A site built from a β-strand, its neighbouring loops and part of a helix poses a mixed chemical problem. Backbone amides, charged groups and nonpolar side chains lie close together, and a binder must make up for the water it displaces from each. The site considered here belonged to a DUF192 domain-containing protein from Pseudomonadota, and its partner was a 64-residue minibinder.

Target sequence: MKKRSSVLRSSIASVLCAAAFSAAAQGGGASLPVAELGAGMYRIEAEVAHTADARQTGLMHRVAMPLHRGMVFVFPEEGAHCMWMRNTHLSLSVAFIDARGKILNIERMAPRTEVNHCAAAPARFALEMNAGWFEERGIAAGALLRGIDRLPAPR

Starting binder sequence: QKIIYFSFVGFEPDKKEWEAFARKLLKSKDEKEFEKLVKEFAEKHDLSEEMYKNFLEAMKKLFL

The two are predicted to dock like this:
Amino acid sequence: MKKRSSVLRSSIASVLCAAAFSAAAQGGGASLPVAELGAGMYRIEAEVAHTADARQTGLMHRVAMPLHRGMVFVFPEEGAHCMWMRNTHLSLSVAFIDARGKILNIERMAPRTEVNHCAAAPARFALEMNAGWFEERGIAAGALLRGIDRLPAPR
Amino acid sequence: QKIIYFSFVGFEPDKKEWEAFARKLLKSKDEKEFEKLVKEFAEKHDLSEEMYKNFLEAMKKLFL
Repeated sequence: MKKRSSVLRSSIASVLCAAAFSAAAQGGGASLPVAELGAGMYRIEAEVAHTADARQTGLMHRVAMPLHRGMVFVFPEEGAHCMWMRNTHLSLSVAFIDARGKILNIERMAPRTEVNHCAAAPARFALEMNAGWFEERGIAAGALLRGIDRLPAPR
Repeated sequence: QKIIYFSFVGFEPDKKEWEAFARKLLKSKDEKEFEKLVKEFAEKHDLSEEMYKNFLEAMKKLFL
């Protein structure tokens, strides 16, 4: 009997390790553009959801997010946009933002809930951060975000 | 008569179709006609029962 088992074991182990890292690297969404935003003295690294598919997926299936990371949604039209936390395991806060970068309202969103969270006035963007991120930093409705004027056009 | 665009997760209607629908809602005579129009629009777009409930709630907040 020829011993081919050692080669198969090495190949299987290498493939499994590579597959596991690739799956972990792509977990919760495709590679999205990242933009730098600013709120007061705080720097934000936001994944940009500017396509319909990216806006629909959002932060679904994510298991963790660093405190300085978030997601900015770029809507096709300024309007009454509503969001929910279906299939979303993170605990999040959302800021709805007008075309000039003014925060309109901020809402906490409990994981895996389907309650509507809507812009209080016509919004062009939404920014999702870890729950409490805005309050803990003294950022409230009326604050201006830096960097939103450089976001890609919605598709 | 300012028409505000609307969307929620998984539902981004065509702008012209939305505007036509929103004008019908603004002209509705009572809540019964309002809810009928919302239901018809939701059915046209194949909204699930759960999505329809969320959509109806949002329409009431936006127009009422």

Each design added a substitution to the running best, which at first was the starting binder. All structures and outcomes came from computed predictions of the interface, not from measurements.

## Design 1: Glu12Lys

Relative to the running best, Glu12Lys gave a poorer predicted binder. Glu12, in a binder loop, had formed a salt bridge with target Arg55, and with lysine there the binder could not be placed reliably. The charge reversal probably turned an attraction into a repulsion. Glu12 was retained.

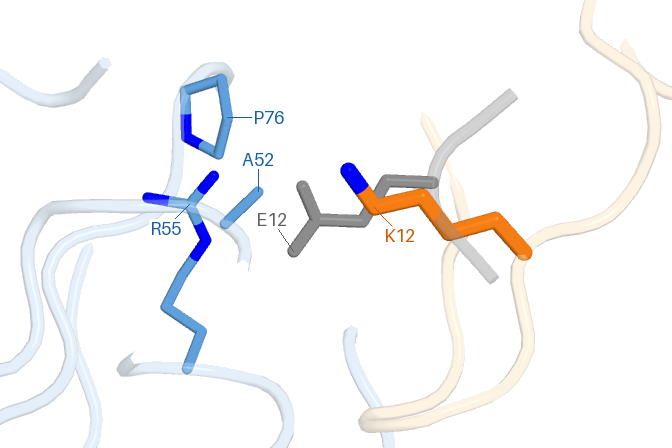
Glu12Lys with target Ala52, Arg55 and Pro76, showing the old side chain in gray, the new one in orange and target residues in blue. Each close-up shows one of several predicted models, with close polar atoms joined by dashes; a bond that most other predictions lack is treated as absent in the text.

## Design 2: Phe6Asn

The binding prediction for Phe6Asn was a loss. Phe6, on the binder's strand, had rested against target Ala80 and Cys82, whereas the variant had no well-defined binding mode. A small polar amide was presumably a poor cover for these nonpolar strand residues, and the substitution was dropped.

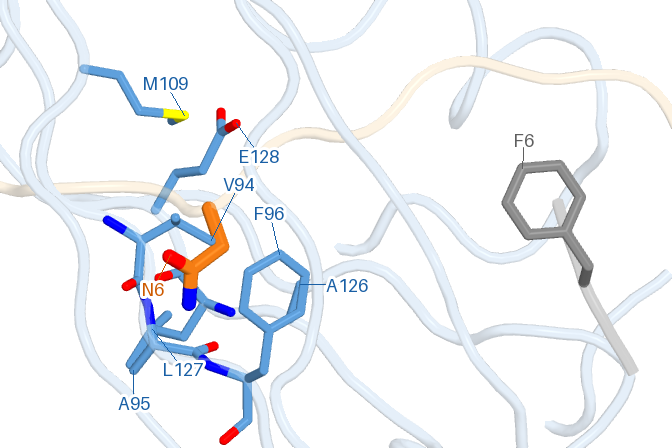
Phe6Asn, laid onto the earlier design's pose, with target residues including Val94, Phe96, Met109 and Leu127.

## Design 3: Phe8Trp

Carrying Phe8Trp, the modelled complex appeared less stable than the running best. Phe8, further along the binder's strand, had lain against target Cys82. Tryptophan preserved the aromatic character but left the docking uncertain, suggesting that the larger indole did not fit the available space. Phe8 stayed in place.

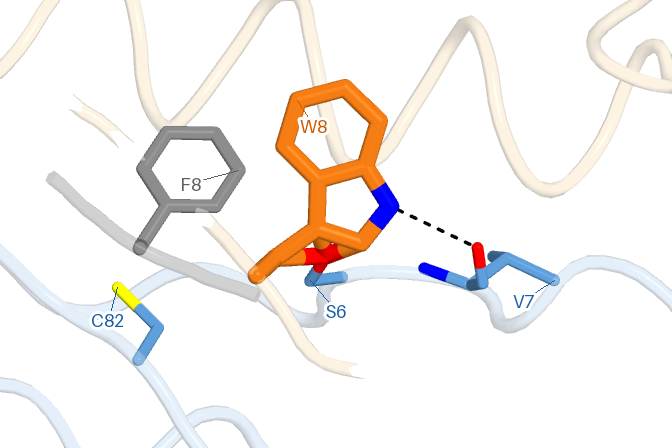
Phe8Trp with target Ser6, Val7 and Cys82.

## Design 4: Glu50Thr

The modelled complex suggested that Glu50Thr tightened binding. Glu50, in the binder's third helix, had formed a salt bridge with target Arg86 but also pressed against the like-charged target Glu114. Threonine kept the contact with Glu114 without the charge. Relief of that repulsion may have outweighed the loss of both the salt bridge and a backbone hydrogen bond between binder Asn54 and target Asn116. This design became the running best.

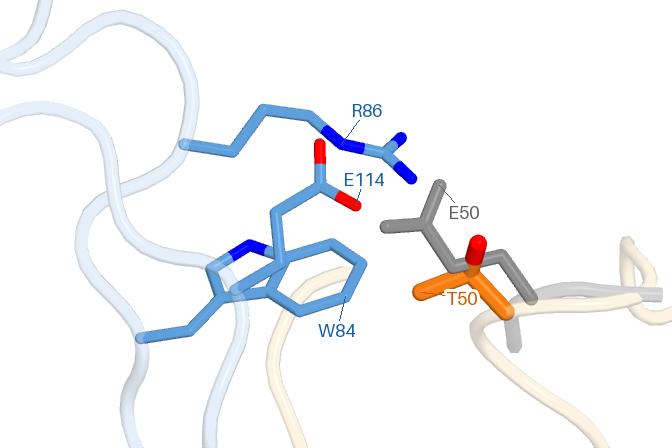
Glu50Thr with target Trp84, Arg86 and Glu114.

## Design 5: Val9Phe

Val9Phe was examined next and was predicted to reduce binding. Val9, in the loop after the binder's strand, had nestled against target Gln56, Met83 and Trp84. Phenylalanine kept these partners, reached target Thr57, Gly58 and Met60, and made a main-chain hydrogen bond with target Cys82. Binder Asn54 also regained its backbone bond to target Asn116. The added contacts did not explain the decline, and Val9 was retained.

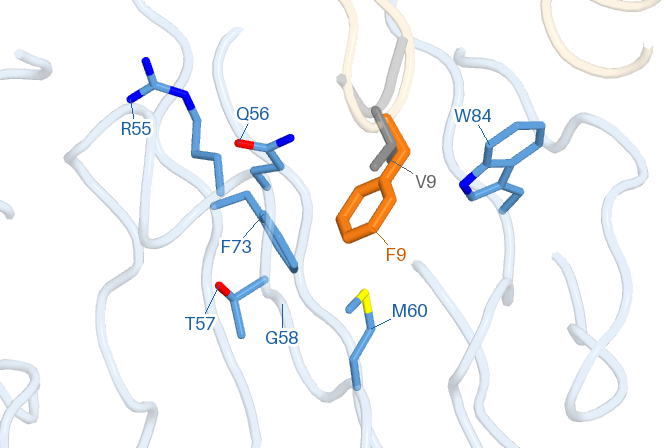
Val9Phe with target residues including Gln56, Thr57, Gly58, Met60 and Trp84.

## Design 6: Ile4Asn

The substitution Ile4Asn was made, and the computed outcome for binding was a large decline. Ile4, in the loop before the binder's strand, had sat against target Gly79 and Pro122. With asparagine, no dependable arrangement of the complex emerged. Glycine and proline offer an amide no side-chain hydrogen bonds, which may explain the preference for a hydrophobic partner. Ile4 was kept.

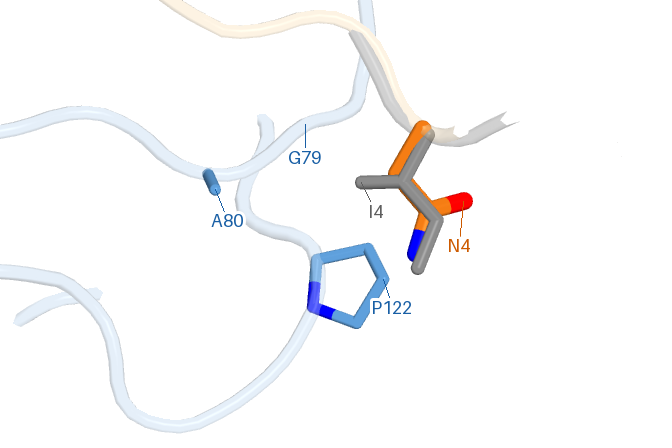
Ile4Asn with target Gly79, Ala80 and Pro122.

## Design 7: Tyr5Leu

Relative to the running best, Tyr5Leu gave a far poorer predicted binder. Tyr5, just before the binder's strand, had lain against target Glu77 and His81 while its backbone paired with that of target Ala80. The leucine variant could not be positioned with confidence and was discarded. Hydrophobic bulk alone apparently could not replace a flat, hydroxyl-bearing ring beside these polar residues.

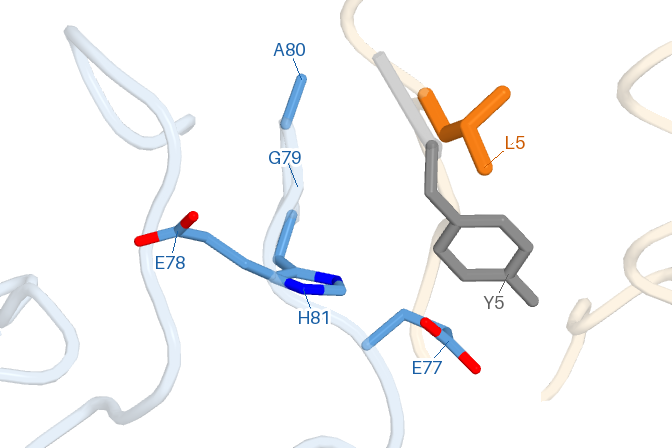
Tyr5Leu, laid onto the earlier design's pose, with target Glu77 through His81.

## Design 8: Phe8Ile

The binding prediction for Phe8Ile was essentially no change. Where the phenyl ring had rested on target Cys82, isoleucine only grazed that residue and target Asn116. Meanwhile, binder Asn54 gained contact with target Trp84 and a backbone hydrogen bond to Asn116, possibly in compensation. A ring therefore seemed dispensable at this strand position, but without a gain the running best kept Phe8.

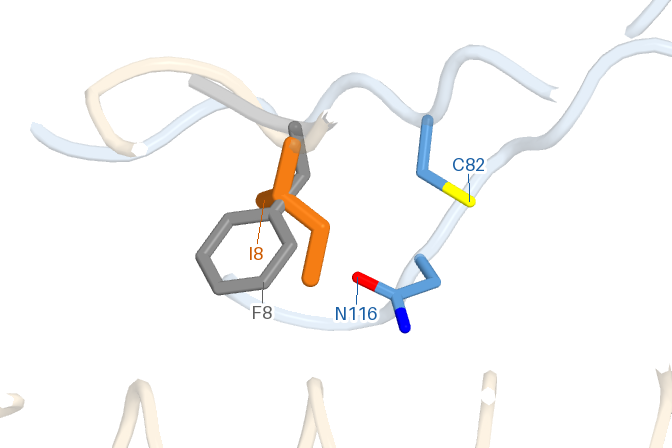
Phe8Ile with target Cys82 and Asn116.

## Design 9: Phe6Lys

Carrying Phe6Lys, the modelled complex appeared far less stable than the running best. The ring that had covered target Ala80 and Cys82 was gone, and the binder's placement became uncertain. Burying a charge against nonpolar residues is costly, and together with the asparagine result this pointed to a need for hydrophobic surface here. The lysine was not carried forward.

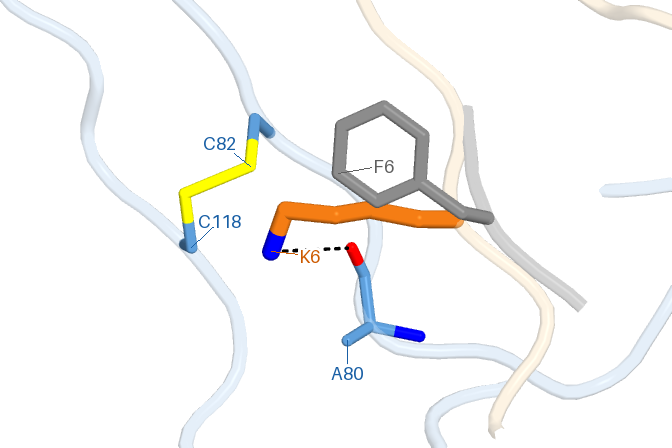
Phe6Lys with target Ala80, Cys82 and Cys118.

## Design 10: Trp18Tyr

The modelled complex suggested that Trp18Tyr tightened binding. Position 18 lay in the binder's first helix, where neither residue touched the target consistently, so direct contacts did not account for the gain. An effect on the binder's own packing was one possibility. Tyr18 joined Thr50 in the running best.

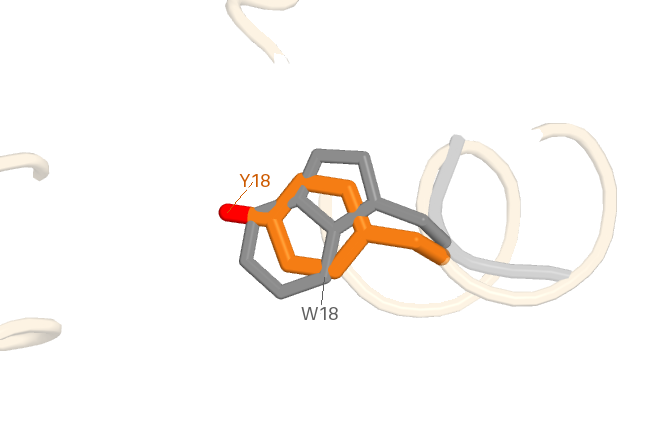
Trp18Tyr, with no target residue near enough to be drawn.

## Design 11: Tyr5Lys

Tyr5Lys was examined and was predicted to reduce binding sharply. Lysine could in principle have paired with target Glu77, which the tyrosine had contacted along with target His81, yet no reliable complex was obtained. As with leucine, losing the aromatic side chain was the likely cause, and a complementary charge did not make up for it. Tyr5 remained.

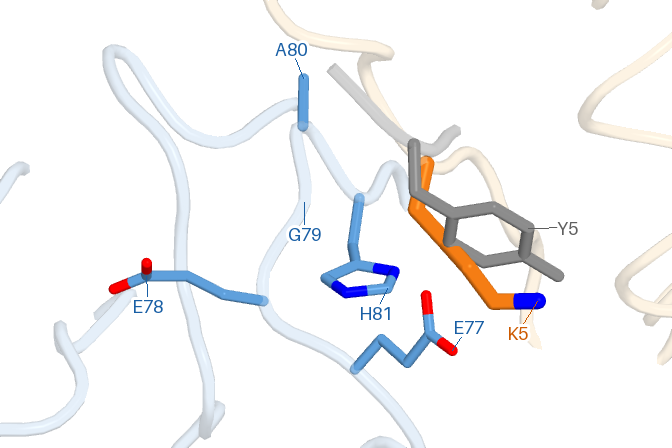
Tyr5Lys with target Glu77, Glu78, Gly79, Ala80 and His81.

## Design 12: Tyr18Phe

The substitution Tyr18Phe was made, and the computed outcome for binding was a decline. Neither ring had a lasting contact with the target, but the main-chain hydrogen bond between binder Ser7 and target Ala80 disappeared. Since tyrosine fared better than both tryptophan and phenylalanine, its hydroxyl may have helped indirectly to position the binder's strand. Tyr18 was retained.

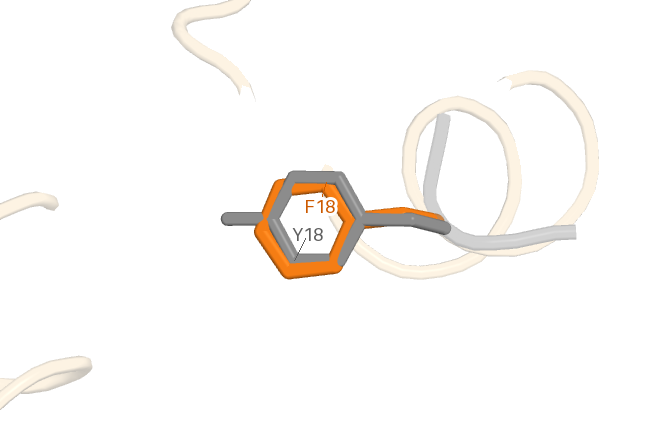
Tyr18Phe, with no target residue within drawing distance.

## Design 13: Glu12Met

Relative to the running best, Glu12Met gave a far poorer predicted binder. Methionine could not reproduce the loop's salt bridge with target Arg55, and the variant had no clear docking geometry. That a neutral residue also fared badly suggested that the ion pair itself mattered, beyond any repulsion introduced by lysine. The glutamate was kept.

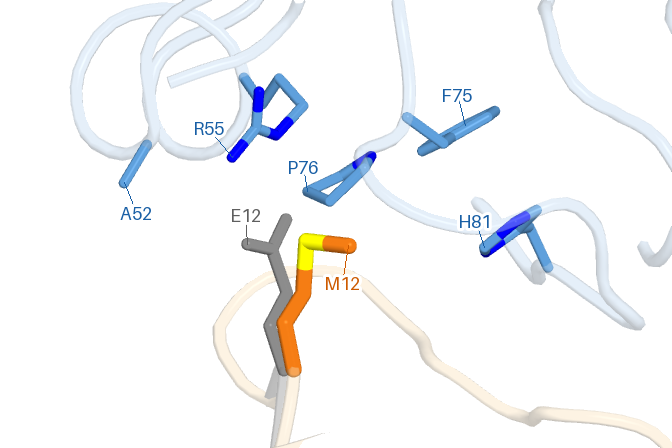
Glu12Met with target Ala52, Arg55, Phe75, Pro76 and His81.

## Design 14: Asn54Leu

The binding prediction for Asn54Leu was little or no change. In the running best, Asn54 of the third helix touched target Asn116 and hydrogen-bonded to the backbone of target Glu114. Leucine instead lay against target Trp84, Val115 and Asn116. Elsewhere, contacts that the running best had by then acquired were lost: the main-chain bond from binder Val9 to target Cys82, and the packing of binder Met51 against target Trp84. Gains and losses plausibly cancelled, and Asn54 stayed.

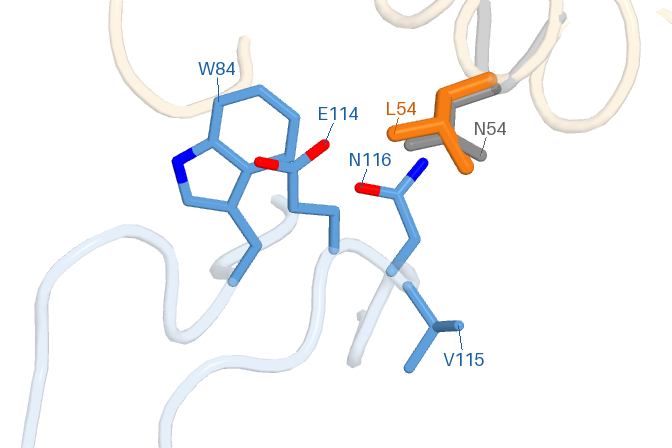
Asn54Leu with target Trp84, Glu114, Val115 and Asn116.

## Design 15: Met51Leu

Carrying Met51Leu, the modelled complex appeared far less stable than the running best. Both side chains reached target Trp84 from the binder's third helix, but with leucine the neighbouring binder Thr50 lost contact with target Glu114. The branched side chain may have shifted the helix, although so modest a change in contacts did not fully explain the size of the drop. Met51 was retained.

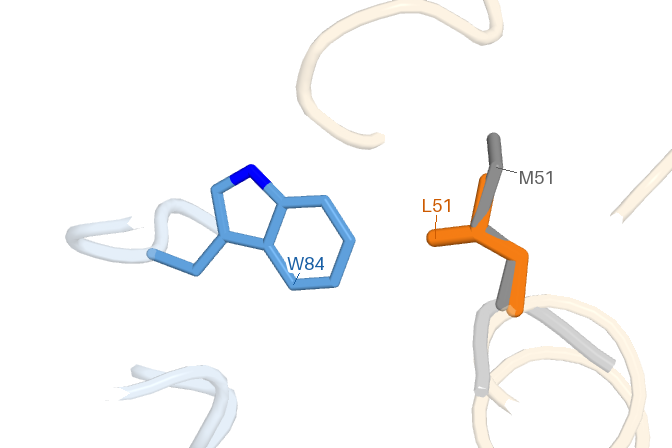
Met51Leu with target Trp84.

## Design 16: Phe8Met

The modelled complex suggested that Phe8Met greatly tightened binding. Phenylalanine had pressed on target Cys82, whereas methionine only brushed target Cys82 and Asn116. Isoleucine had made the same light contacts without benefit, albeit in an earlier background, so contacts alone did not explain the gain. A flexible, unbranched chain may have suited a space that accommodated phenylalanine and isoleucine less well and tryptophan poorly. Met8 entered the running best alongside Tyr18 and Thr50.

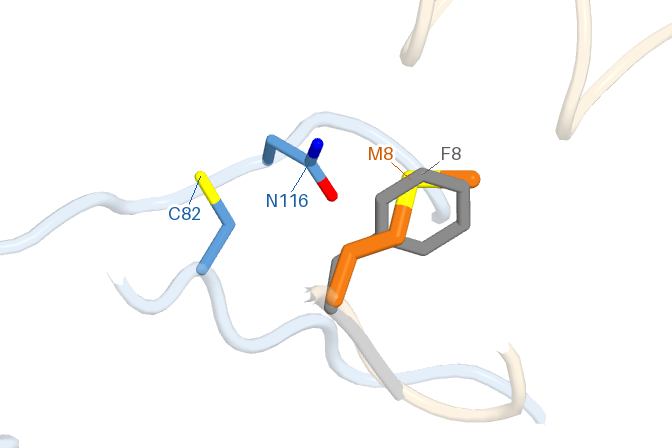
Phe8Met with target Cys82 and Asn116.

## Design 17: Glu12Phe

Glu12Phe was examined and was predicted to reduce binding substantially. The salt bridge to target Arg55 vanished, the ring found no persistent partner on the target, and binder Val9 lost contact with target Gln56. Aromatic rings can stack against arginine, but this result, like those for lysine and methionine, pointed to a need for the carboxylate. Glu12 again remained.

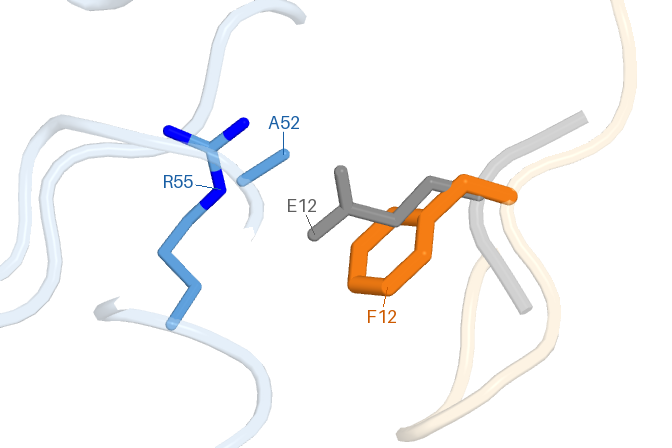
Glu12Phe with target Ala52 and Arg55.

## Design 18: Phe6Ile

The substitution Phe6Ile was made, and the computed outcome for binding was a decline. Isoleucine still met target Cys82 but no longer covered target Ala80, and binder Ser7 lost its main-chain hydrogen bond to that alanine. Hydrophobicity alone thus seemed insufficient, and the breadth of the phenyl ring probably helped it span both target residues and support the strand pairing. Phe6 was kept.

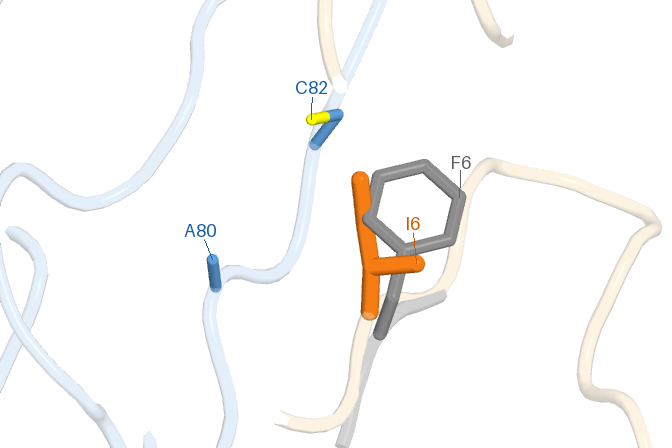
Phe6Ile with target Ala80 and Cys82.

## Design 19: Thr50Asn

Relative to the running best, Thr50Asn gave a poorer predicted binder. Threonine had leaned against target Glu114, whereas asparagine hydrogen-bonded to both its side chain and its backbone. Because both residues were neutral, absence of charge could not be the only consideration. The new bonds may not have repaid the cost of desolvating the amide, or asparagine may have suited the helix less well. Thr50 was retained.

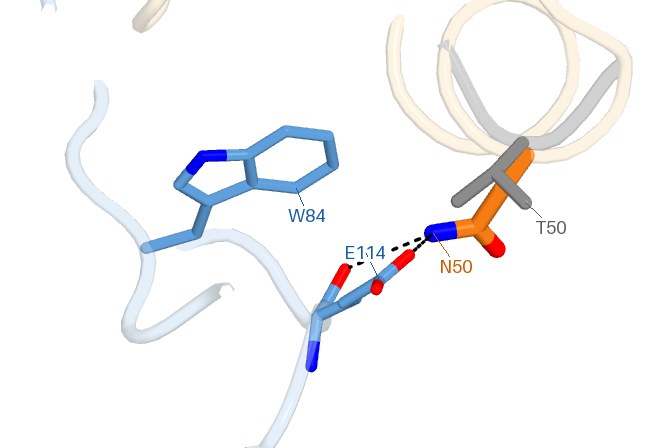
Thr50Asn with target Trp84 and Glu114.

## The resulting binder

The best design overall carried Phe8Met+Trp18Tyr+Glu50Thr. It was predicted to bind far better than the starting binder, and its interface was modelled with confidence.

Final binder sequence: QKIIYFSMVGFEPDKKEYEAFARKLLKSKDEKEFEKLVKEFAEKHDLSETMYKNFLEAMKKLFL

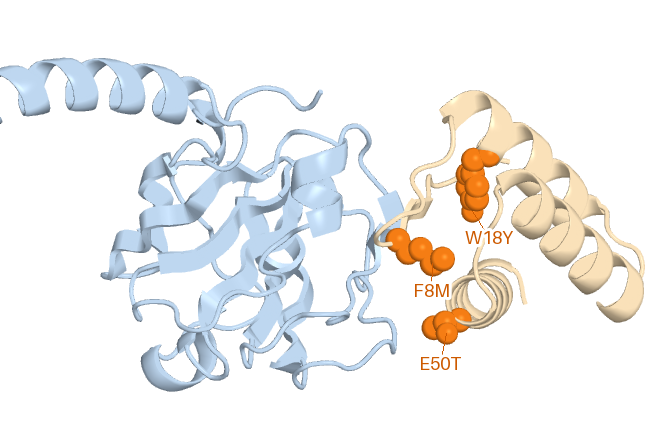
The whole final complex, with the target in pale blue, the binder in pale orange and the side chains changed by Phe8Met+Trp18Tyr+Glu50Thr as orange spheres.

## What the predictions favored

The modelled interface centred on backbone pairing, with binder Tyr5, Ser7 and Val9 hydrogen-bonded along the target strand at Ala80 and Cys82. Binder Ser7 also bonded to target His81, while binder Lys15 formed a salt bridge with target Glu77 and binder Leu62 touched target Ala80, although these side chains were never varied.

Around this core, the predictions favored a hydrophobic isoleucine at binder position 4, tyrosine at 5, a broad phenyl ring at 6, a flexible methionine at 8 and a compact valine at 9. Glutamate at 12, facing target Arg55, outperformed every replacement tried. In the binder's third helix, they favored a small neutral threonine at 50 beside target Glu114 and methionine at 51 against target Trp84, while position 54 accepted either asparagine or leucine. Away from the interface, tyrosine was preferred at binder position 18.

The substitutions to avoid in the binder, by these predictions, were those that put asparagine or lysine in place of the nonpolar contacts tested at 4 and 6, removed the rings at 5 or 6, enlarged the side chains at 8 or 9, or gave up the acid at 12. Glutamate or asparagine at 50 and a branched leucine at 51 were likewise disfavored.